Swapping side chains in a minibinder against a DUF4170 protein

The target is a DUF4170 domain-containing protein from Rhodospirillales.

Target sequence: MAKKFYVVGGEYADTAFTTIAPGHKEERFGPFGEHEAHVCWRALTGKTVDNAMIRYFIRSDDEQGEDQWYVVGGEYADTDFDVIAAGKTLEVHGPFERQLAMNTWRELTGKTVDNAMVRYDLCSADELPARQGK

Starting binder: NMVFEKLFNEGTKKAKLYLSPKQLEKFKKLSYKTFSKKMKRKYVKYVSYEELREMFYYEMIKDVKLILANQ

Structure prediction before any mutation:
């Protein structure tokens, strides 16, 4: 069976985007295939870019609650940011729920802002093997 | 993609405040490449516009620092 996706969100009351604002309701669009969900998400996000409290998220129907996320990176050897510098290792932080992953990304990026060769990304569990090479 | 181009143009305008015209062209090549790669990542679908803008802002700062360091 093909995996189904939904785009959910709306106007939130809080900056952690956990509670829909009073007088508003959570919007839910779908079911979609993965590509269609991405198109829907981009359209909604683009139309609402001027209201910072409006957010949309893609959710799958596998009901995992929060996906497992990692913060991956470190000091890279070059400006392609794909090869870790000699004597350094690729850092993998996690697994985290999405919000904790984002907060961890903020901490690591902020602490290293003075070293422009240090870069971090959010990484889903299914993308992680590719980041660890082969 | 309208979101990518908006964020890229915003970052370029801010970077212009710190870079010569020649440095700015190097910044645009670097920033376009790196941010294009990030926009293809799965997490982009799961972060808000404001979170994405925050990520791009920090990337812009680091890209400016790289260009200034390379003279």
């Amino acid at each position: 069976m093909a995996k189904k996706f939904y785009v959910v969100g709306g106007e939130y009351a809080d900056t952690a985007f956990t509670t829909i604002a009073p007088g508003h309701k959570e919007e839910r669009f779908g079911p979609f295939g993965e590509h269609e969900a991405h198109v829907c998400w981009r359209a909604l996000t683009g139309k609402t870019v001027d209201n910072a409290m409006i957010r949309y998220f893609i959710r799958s129907d596998d009901e995992q609650g929060e996906d497992q996320w990692y913060v991956v990176g470190g000091e890279y050897a070059d400006t392609d940011f794909d090869v870790i510098a000699a004597g350094k290792t690729l850092e993998v932080h996690g697994p985290f729920e999405r919000q904790l992953a984002m907060n961890t990304w903020r901490e690591l990026t902020g602490k290293t802002v003075d070293n422009a060769m240090v870069r971090y990304d959010l990484c889903s569990a299914d993308e992680l093997p590719a980041r660890q090479g082969k | 993609n309208m979101v990518f181009e908006k964020l890229f143009n915003e970052g370029t305008k801010k970077a212009k405040l710190y870079l010569s015209p020649k440095q700015l062209e190097k910044f645009k090549k670097l920033s376009y490449k790196t941010f294009s790669k990030k926009m293809k990542r799965k997490y982009v679908k799961y972060v808000s516009y404001e979170e994405l803008r925050e990520m791009f802002y920090y990337e812009m700062i680091k890209d400016v620092k790289l260009i200034l360091a390379n003279q």

Every structure and binding outcome here comes from computation, and none has been measured.

1. The first mutant makes the binder swaps R41F and Y43F. R41, in a loop, forms a salt bridge with target D121 but sits near the like-charged R131, while Y43, in helix 3, rests on target W69 and L122. Under these swaps, predicted affinity moves sharply upward, and the mutant replaces the starting binder as the reference. F41 lies against target D121 and C123, and F43 extends its contacts to R98 and M102. Relief of charge repulsion and a better nonpolar fit may both contribute.

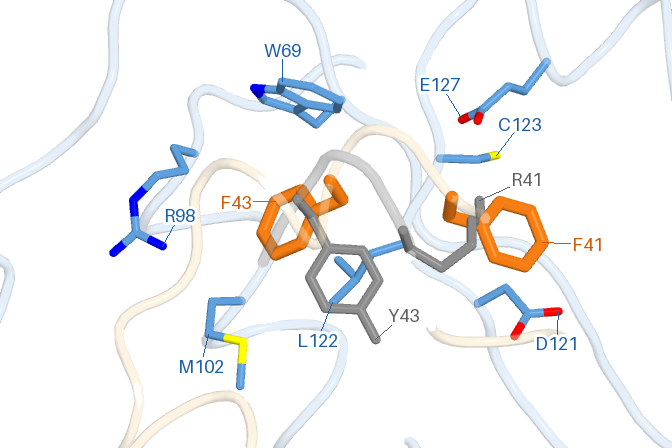
R41F and Y43F, with old side chains in gray, new ones in orange, and target residues including W69, M102 and D121 in blue. Only one of the repeated predictions is pictured each time, with dashes for its possible hydrogen bonds; the text counts only contacts that most of the models share.

2. This mutant combines L30F and K42S. Binder L30, in helix 2, grazes target T79 and F81, while K42, in helix 3, contacts target W69 and E127 and pairs with D126. Status of the pair: predicted affinity is retained, and the reference stands. F30 settles against T79 and F81, and S42 hydrogen-bonds to E127 but gives up W69 and D126. Either both swaps matter little or their effects cancel.

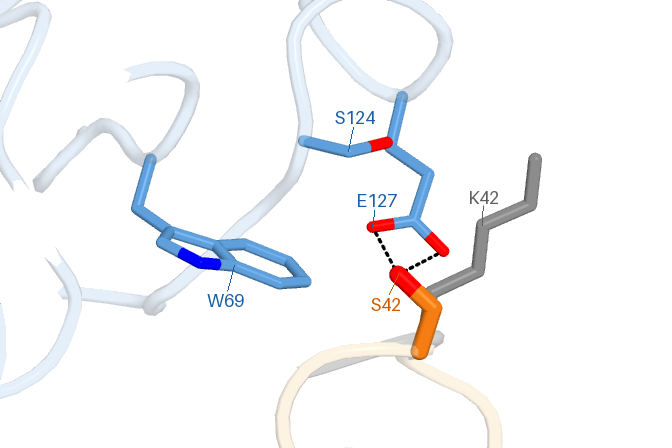
K42S near target W69, S124 and E127, with the old binder laid onto the new pose.

3. E51Q, E59W, K62E and D63N all fall in the binder's helix 4. E51 forms a salt bridge with target R98, as E59 and D63 do with R119. K62 contacts target V113, A116 and R119 and hydrogen-bonds to T112 and V118. In the prediction, this mutant seems to bind much less strongly than the reference, so it is dropped. Q51 and W59 hardly reach the target, E62 keeps only R119, and N63 hydrogen-bonds to it. The lost salt bridges are a plausible cause, though no swap is isolated.

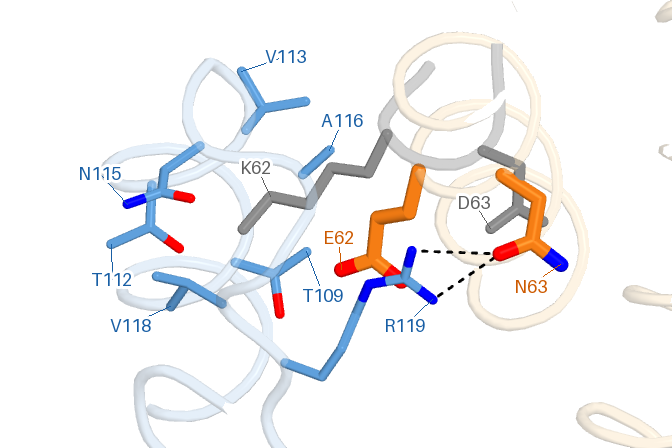
K62E and D63N beside target T112, V113, A116, V118 and R119.

4. Next come V3I, L30F, V47M and K62L. Binder V3 has no lasting target contact, L30 brushes target T79 and F81, the loop residue V47 skims R98, and K62 hydrogen-bonds beside R119. Under these swaps, computed affinity moves upward, and all four enter the reference. I3 stays clear of the target, F30 rests on T79 and F81, and M47 reaches M102. L62 loses the hydrogen bonds but still covers target V113, A116 and R119, suggesting that a nonpolar chain is enough there. The credit cannot be divided.

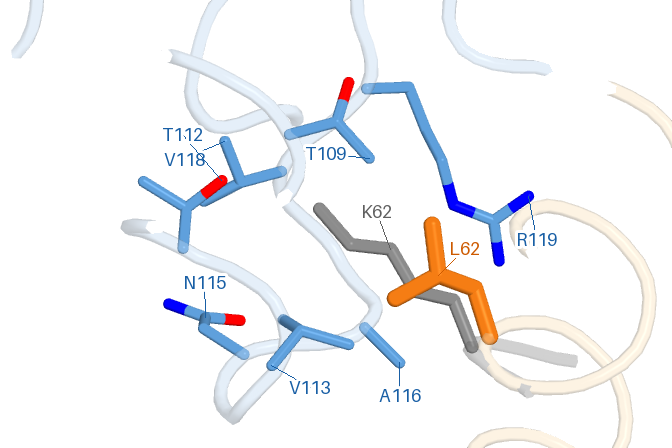
K62L among target T112, V113, A116, V118 and R119.

5. E54D and L66F alter helix 4. Binder E54 lies along target R106 and forms a salt bridge with it, and L66 nestles against target F81, A116 and M117. Status of this mutant: predicted affinity is diminished, and neither swap is kept. The shorter D54 holds the bridge but loses the packing, while F66 keeps M117 and trades F81 and A116 for T79. Either change could loosen the fit.

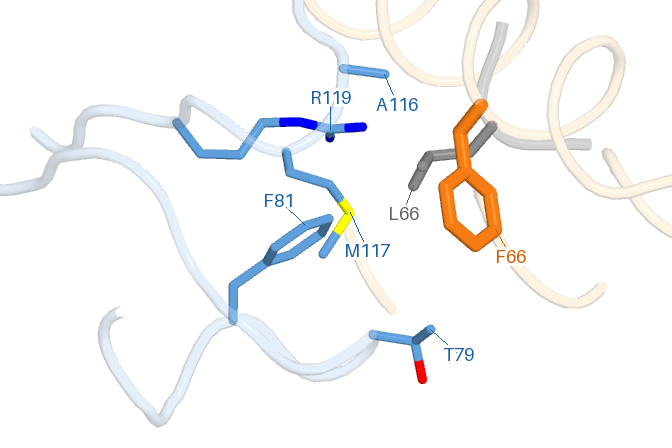
L66F beside target T79, F81, A116 and M117.

6. This mutant carries K38R, F41K, F43Y and M55F. Binder K38 pairs with target D121, F41 covers D121, C123 and E127, F43 sits among W69, R98, A101, M102 and L122, and M55 touches W105. The modelled mutant appears to bind far less strongly than the reference and is set aside. The pose shifts, leaving K41 and Y43 without stable contacts. R38 keeps its bridge but nears the positive target R119, and F55 still meets W105. Losing both phenylalanine anchors is the likeliest explanation.

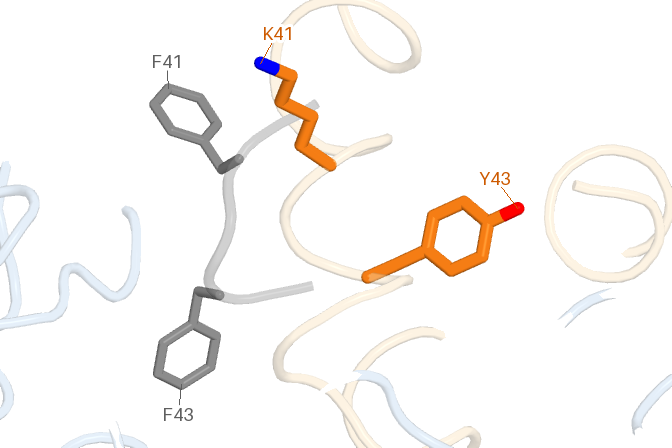
F43Y and F41K, with the old binder laid onto the new pose and no target residue close enough to draw.

7. K40A and L66A trim two binder side chains. K40, in helix 2, only skims target E127, whereas L66 contacts F81, A116 and M117. Under this pair, expected affinity moves downward, so the reference stays. A40 skims E127 just as the lysine does, but A66 loses F81 and M117 and merely grazes A116 and R119. That points to position 66, where alanine is probably too small to span the patch.

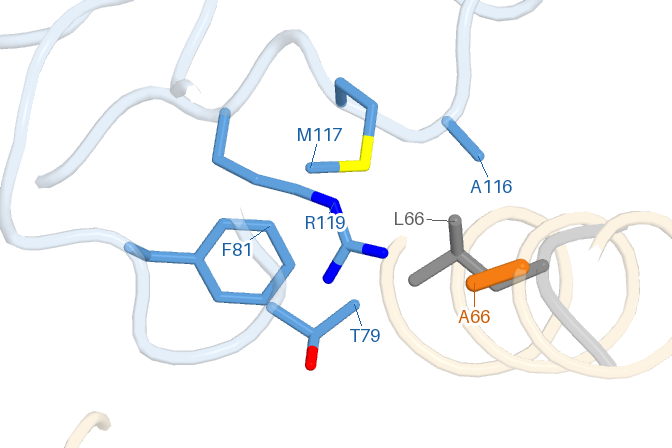
L66A near target F81, A116, M117 and R119.

8. F41K and L66Y replace the binder's ring over target D121, C123 and E127 and its leucine against F81, A116 and M117. Status of the two swaps: computed affinity is greatly diminished, and both are discarded. In a shifted pose, K41 pairs with D121 but lies near target R131, recreating the starting arginine's conflict. Y66, like F66 earlier, touches T79 and M117 and misses F81 and A116. Rings seem to fit this spot less well than leucine.

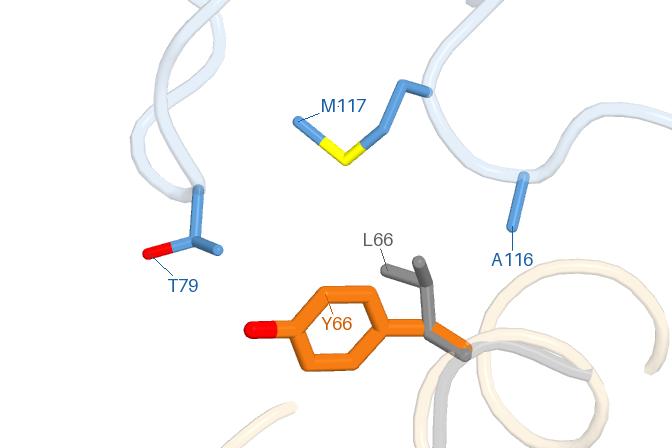
L66Y near target T79, A116 and M117, with the old binder laid onto the new pose.

9. Here the swaps are F41W and N70Y. Binder F41 covers target D121, C123 and E127, while N70, near the end of helix 4, has no regular partner. This mutant seems to bind about as strongly as the reference in the prediction, and it is not adopted. W41 leans on target D121 and L122, Y70 brushes M117, and binder K38 loses its bridge to D121. Position 41 apparently tolerates a larger uncharged ring.

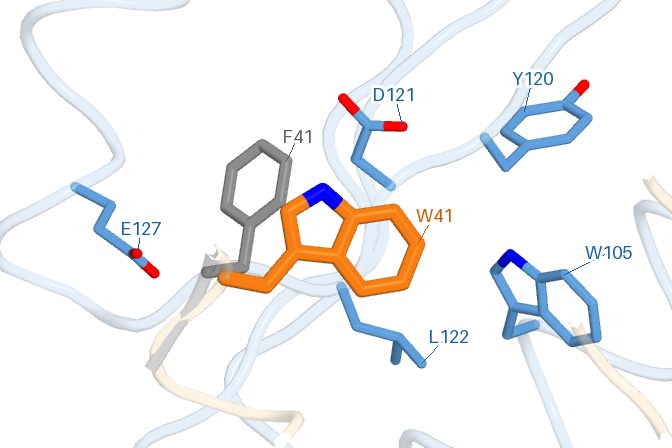
F41W near target D121, L122 and E127, with the old binder laid onto the new pose.

10. F43Y comes with E54A, E59S and D63M. Binder F43 occupies the site around target W69, M102 and L122, E54 pairs with R106, and E59 and D63 pair with R119. Under these swaps, predicted affinity moves steeply downward, and none is kept. No reliable pose emerges, so the new contacts are unknown. Removing the acids while adding a hydroxyl to a largely nonpolar site may strip away too much support.

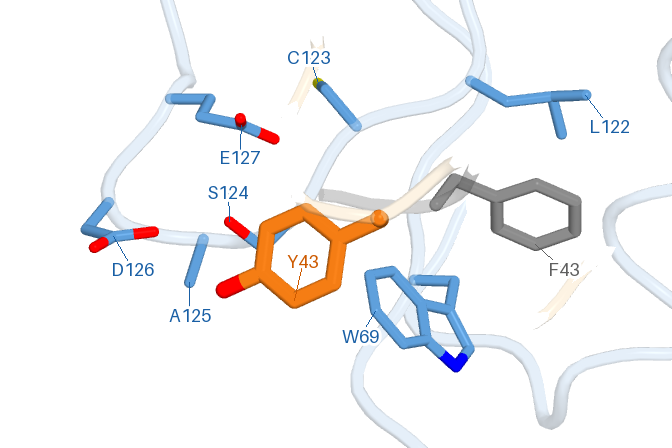
F43Y near target W69, L122 and C123, with the mutant laid onto the earlier design's pose.

11. Y18E lies in the binder's helix 1 and F35M in helix 2, and neither original residue holds a contact with the target. Status of this pair: predicted affinity is improved, and the mutant becomes the reference. The new side chains also stay off the target, although binder T34 regains a contact with target F81. The contacts do not clearly explain the gain, which may reflect an indirect effect on the binder's helices.

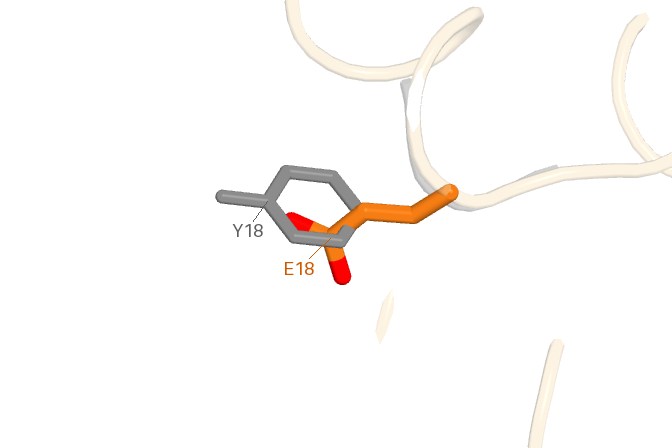
Y18E, with no target residue close enough to draw.

12. This mutant makes K42I and E59Y. Binder K42 touches target W69 and E127 and forms a salt bridge with D126, and E59 forms one with R119. As modelled, it seems to bind less strongly than the reference and is dropped. I42 contacts target W69, S124 and E127, while Y59 meets W105 and hydrogen-bonds to it and to the Y120 backbone. Both bridges are gone. Since mutant 2 gives up the one to D126 without net cost, E59Y is the likelier cause.

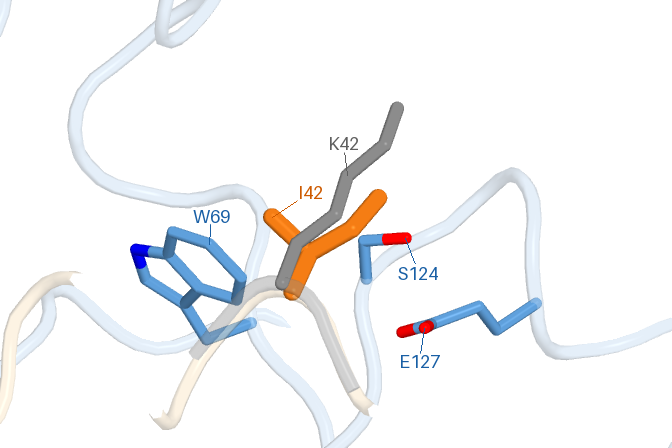
K42I near target W69, S124 and E127, with the old binder laid onto the new pose.

13. E59D and L62R sit a turn apart in helix 4. Binder E59 pairs with target R119, and L62 lies against V113, A116 and R119. Under this pair, computed affinity moves far downward, leaving the reference in place. D59 scarcely reaches R119. R62 keeps the leucine's contacts and hydrogen-bonds to the target V118 backbone, but brings positive charge close to R119. The shortened acid and the repulsion probably compound each other.

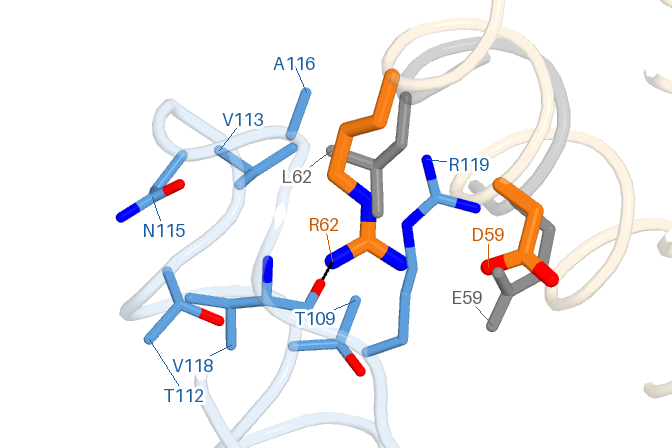
L62R and E59D beside target V113, A116, V118 and R119.

14. L62A and D63K change the binder's leucine against target V113, A116 and R119 and its neighboring aspartate, which pairs with R119. Status of this mutant: expected affinity is greatly diminished, and it is not carried forward. The pose shifts, and A62 only grazes V113. K63 touches V113 and hydrogen-bonds to the target backbone at N115 and V118, yet puts a like charge beside R119. The new bonds apparently cannot repay the lost packing and reversed charge.

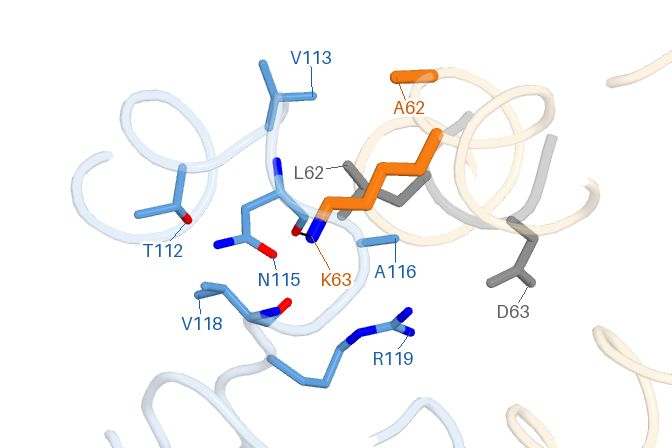
D63K and L62A near target V113, N115, V118 and R119, with the old binder laid onto the new pose.

15. F41K, K42S, Y58F and L62F come together. Binder F41 now spans target D121, C123, E127 and R131, and K42 meets W69, D126 and E127. Y58 rests on target W105 and T109, and L62 on V113, A116 and R119. The prediction suggests much weaker binding than the reference, which stands. F58 preserves its contacts, F62 adds T109 and T112, and S42 holds only E127. K41 pairs with D121 but again nears R131, and binder F43 loses target R98, A101 and M102. F41K is the main suspect, as it also appears in mutants 6 and 8.

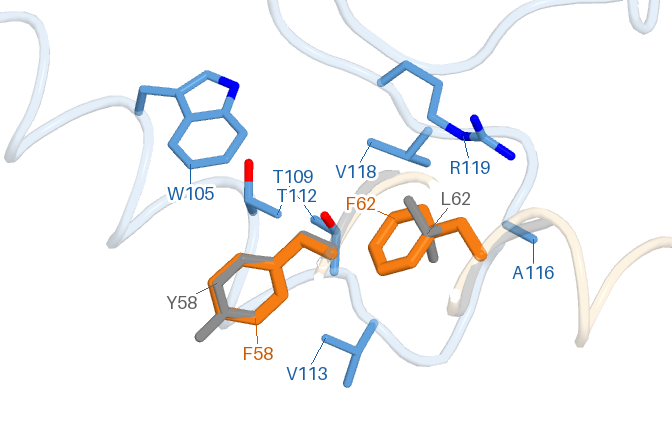
L62F and Y58F near target W105, T109, V113 and R119, with the old binder laid onto the new pose.

16. F41K is paired with D63A. Binder F41 covers target D121, C123, E127 and R131, and D63 forms a salt bridge with R119. Under these swaps, predicted affinity moves sharply downward, and neither is kept. The pose shifts, K41 sits near R131 without bridging to D121, and A63 hardly meets R119. Both swaps plausibly hurt, one by adding repulsion and the other by removing attraction.

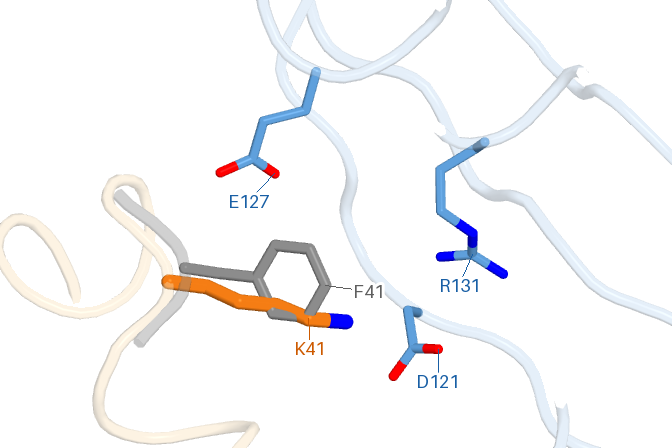
F41K near target D121, E127 and R131, with the old binder laid onto the new pose.

The best design overall is mutant 11, which carries V3I, Y18E, L30F, F35M, R41F, Y43F, V47M and K62L. Its interface is modelled with confidence, and its predicted binding is far stronger than the starting binder's.

Final binder: NMIFEKLFNEGTKKAKLELSPKQLEKFKKFSYKTMSKKMKFKFVKYMSYEELREMFYYEMILDVKLILANQ

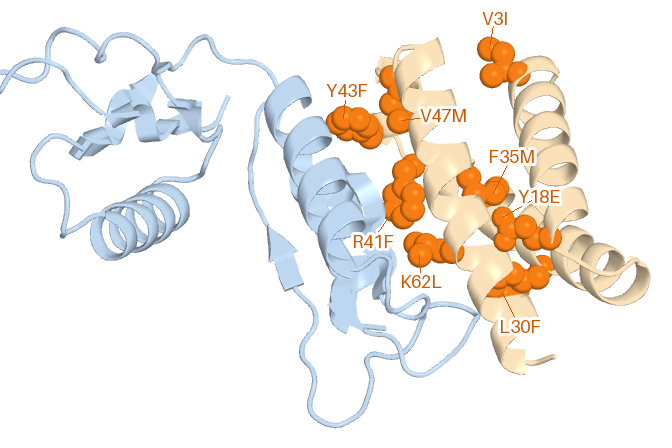
The final complex, with the target in pale blue, the binder in pale orange and side chains that differ from the start as orange spheres.

For this target, the predictions favor nonpolar anchors supported by acids that face its arginines. They favor an uncharged ring at binder position 41, over target D121, and phenylalanine at 43, among W69, M102 and L122. Leucine suits position 62, against target V113 and A116, and position 66, against F81, A116 and M117. Binder F30 and M47 add nonpolar contacts, while M55 and Y58 cover target W105. Among the acids, binder E59 and D63 pair with target R119, E51 with R98, and E54 with R106.

The predictions disfavor positive charge near target R119 or R131, shortened or missing acids, tyrosine at binder position 43, alanine at 62 or 66, and rings at 66. Because every mutant combines swaps, each of these preferences is an inference from the overall pattern.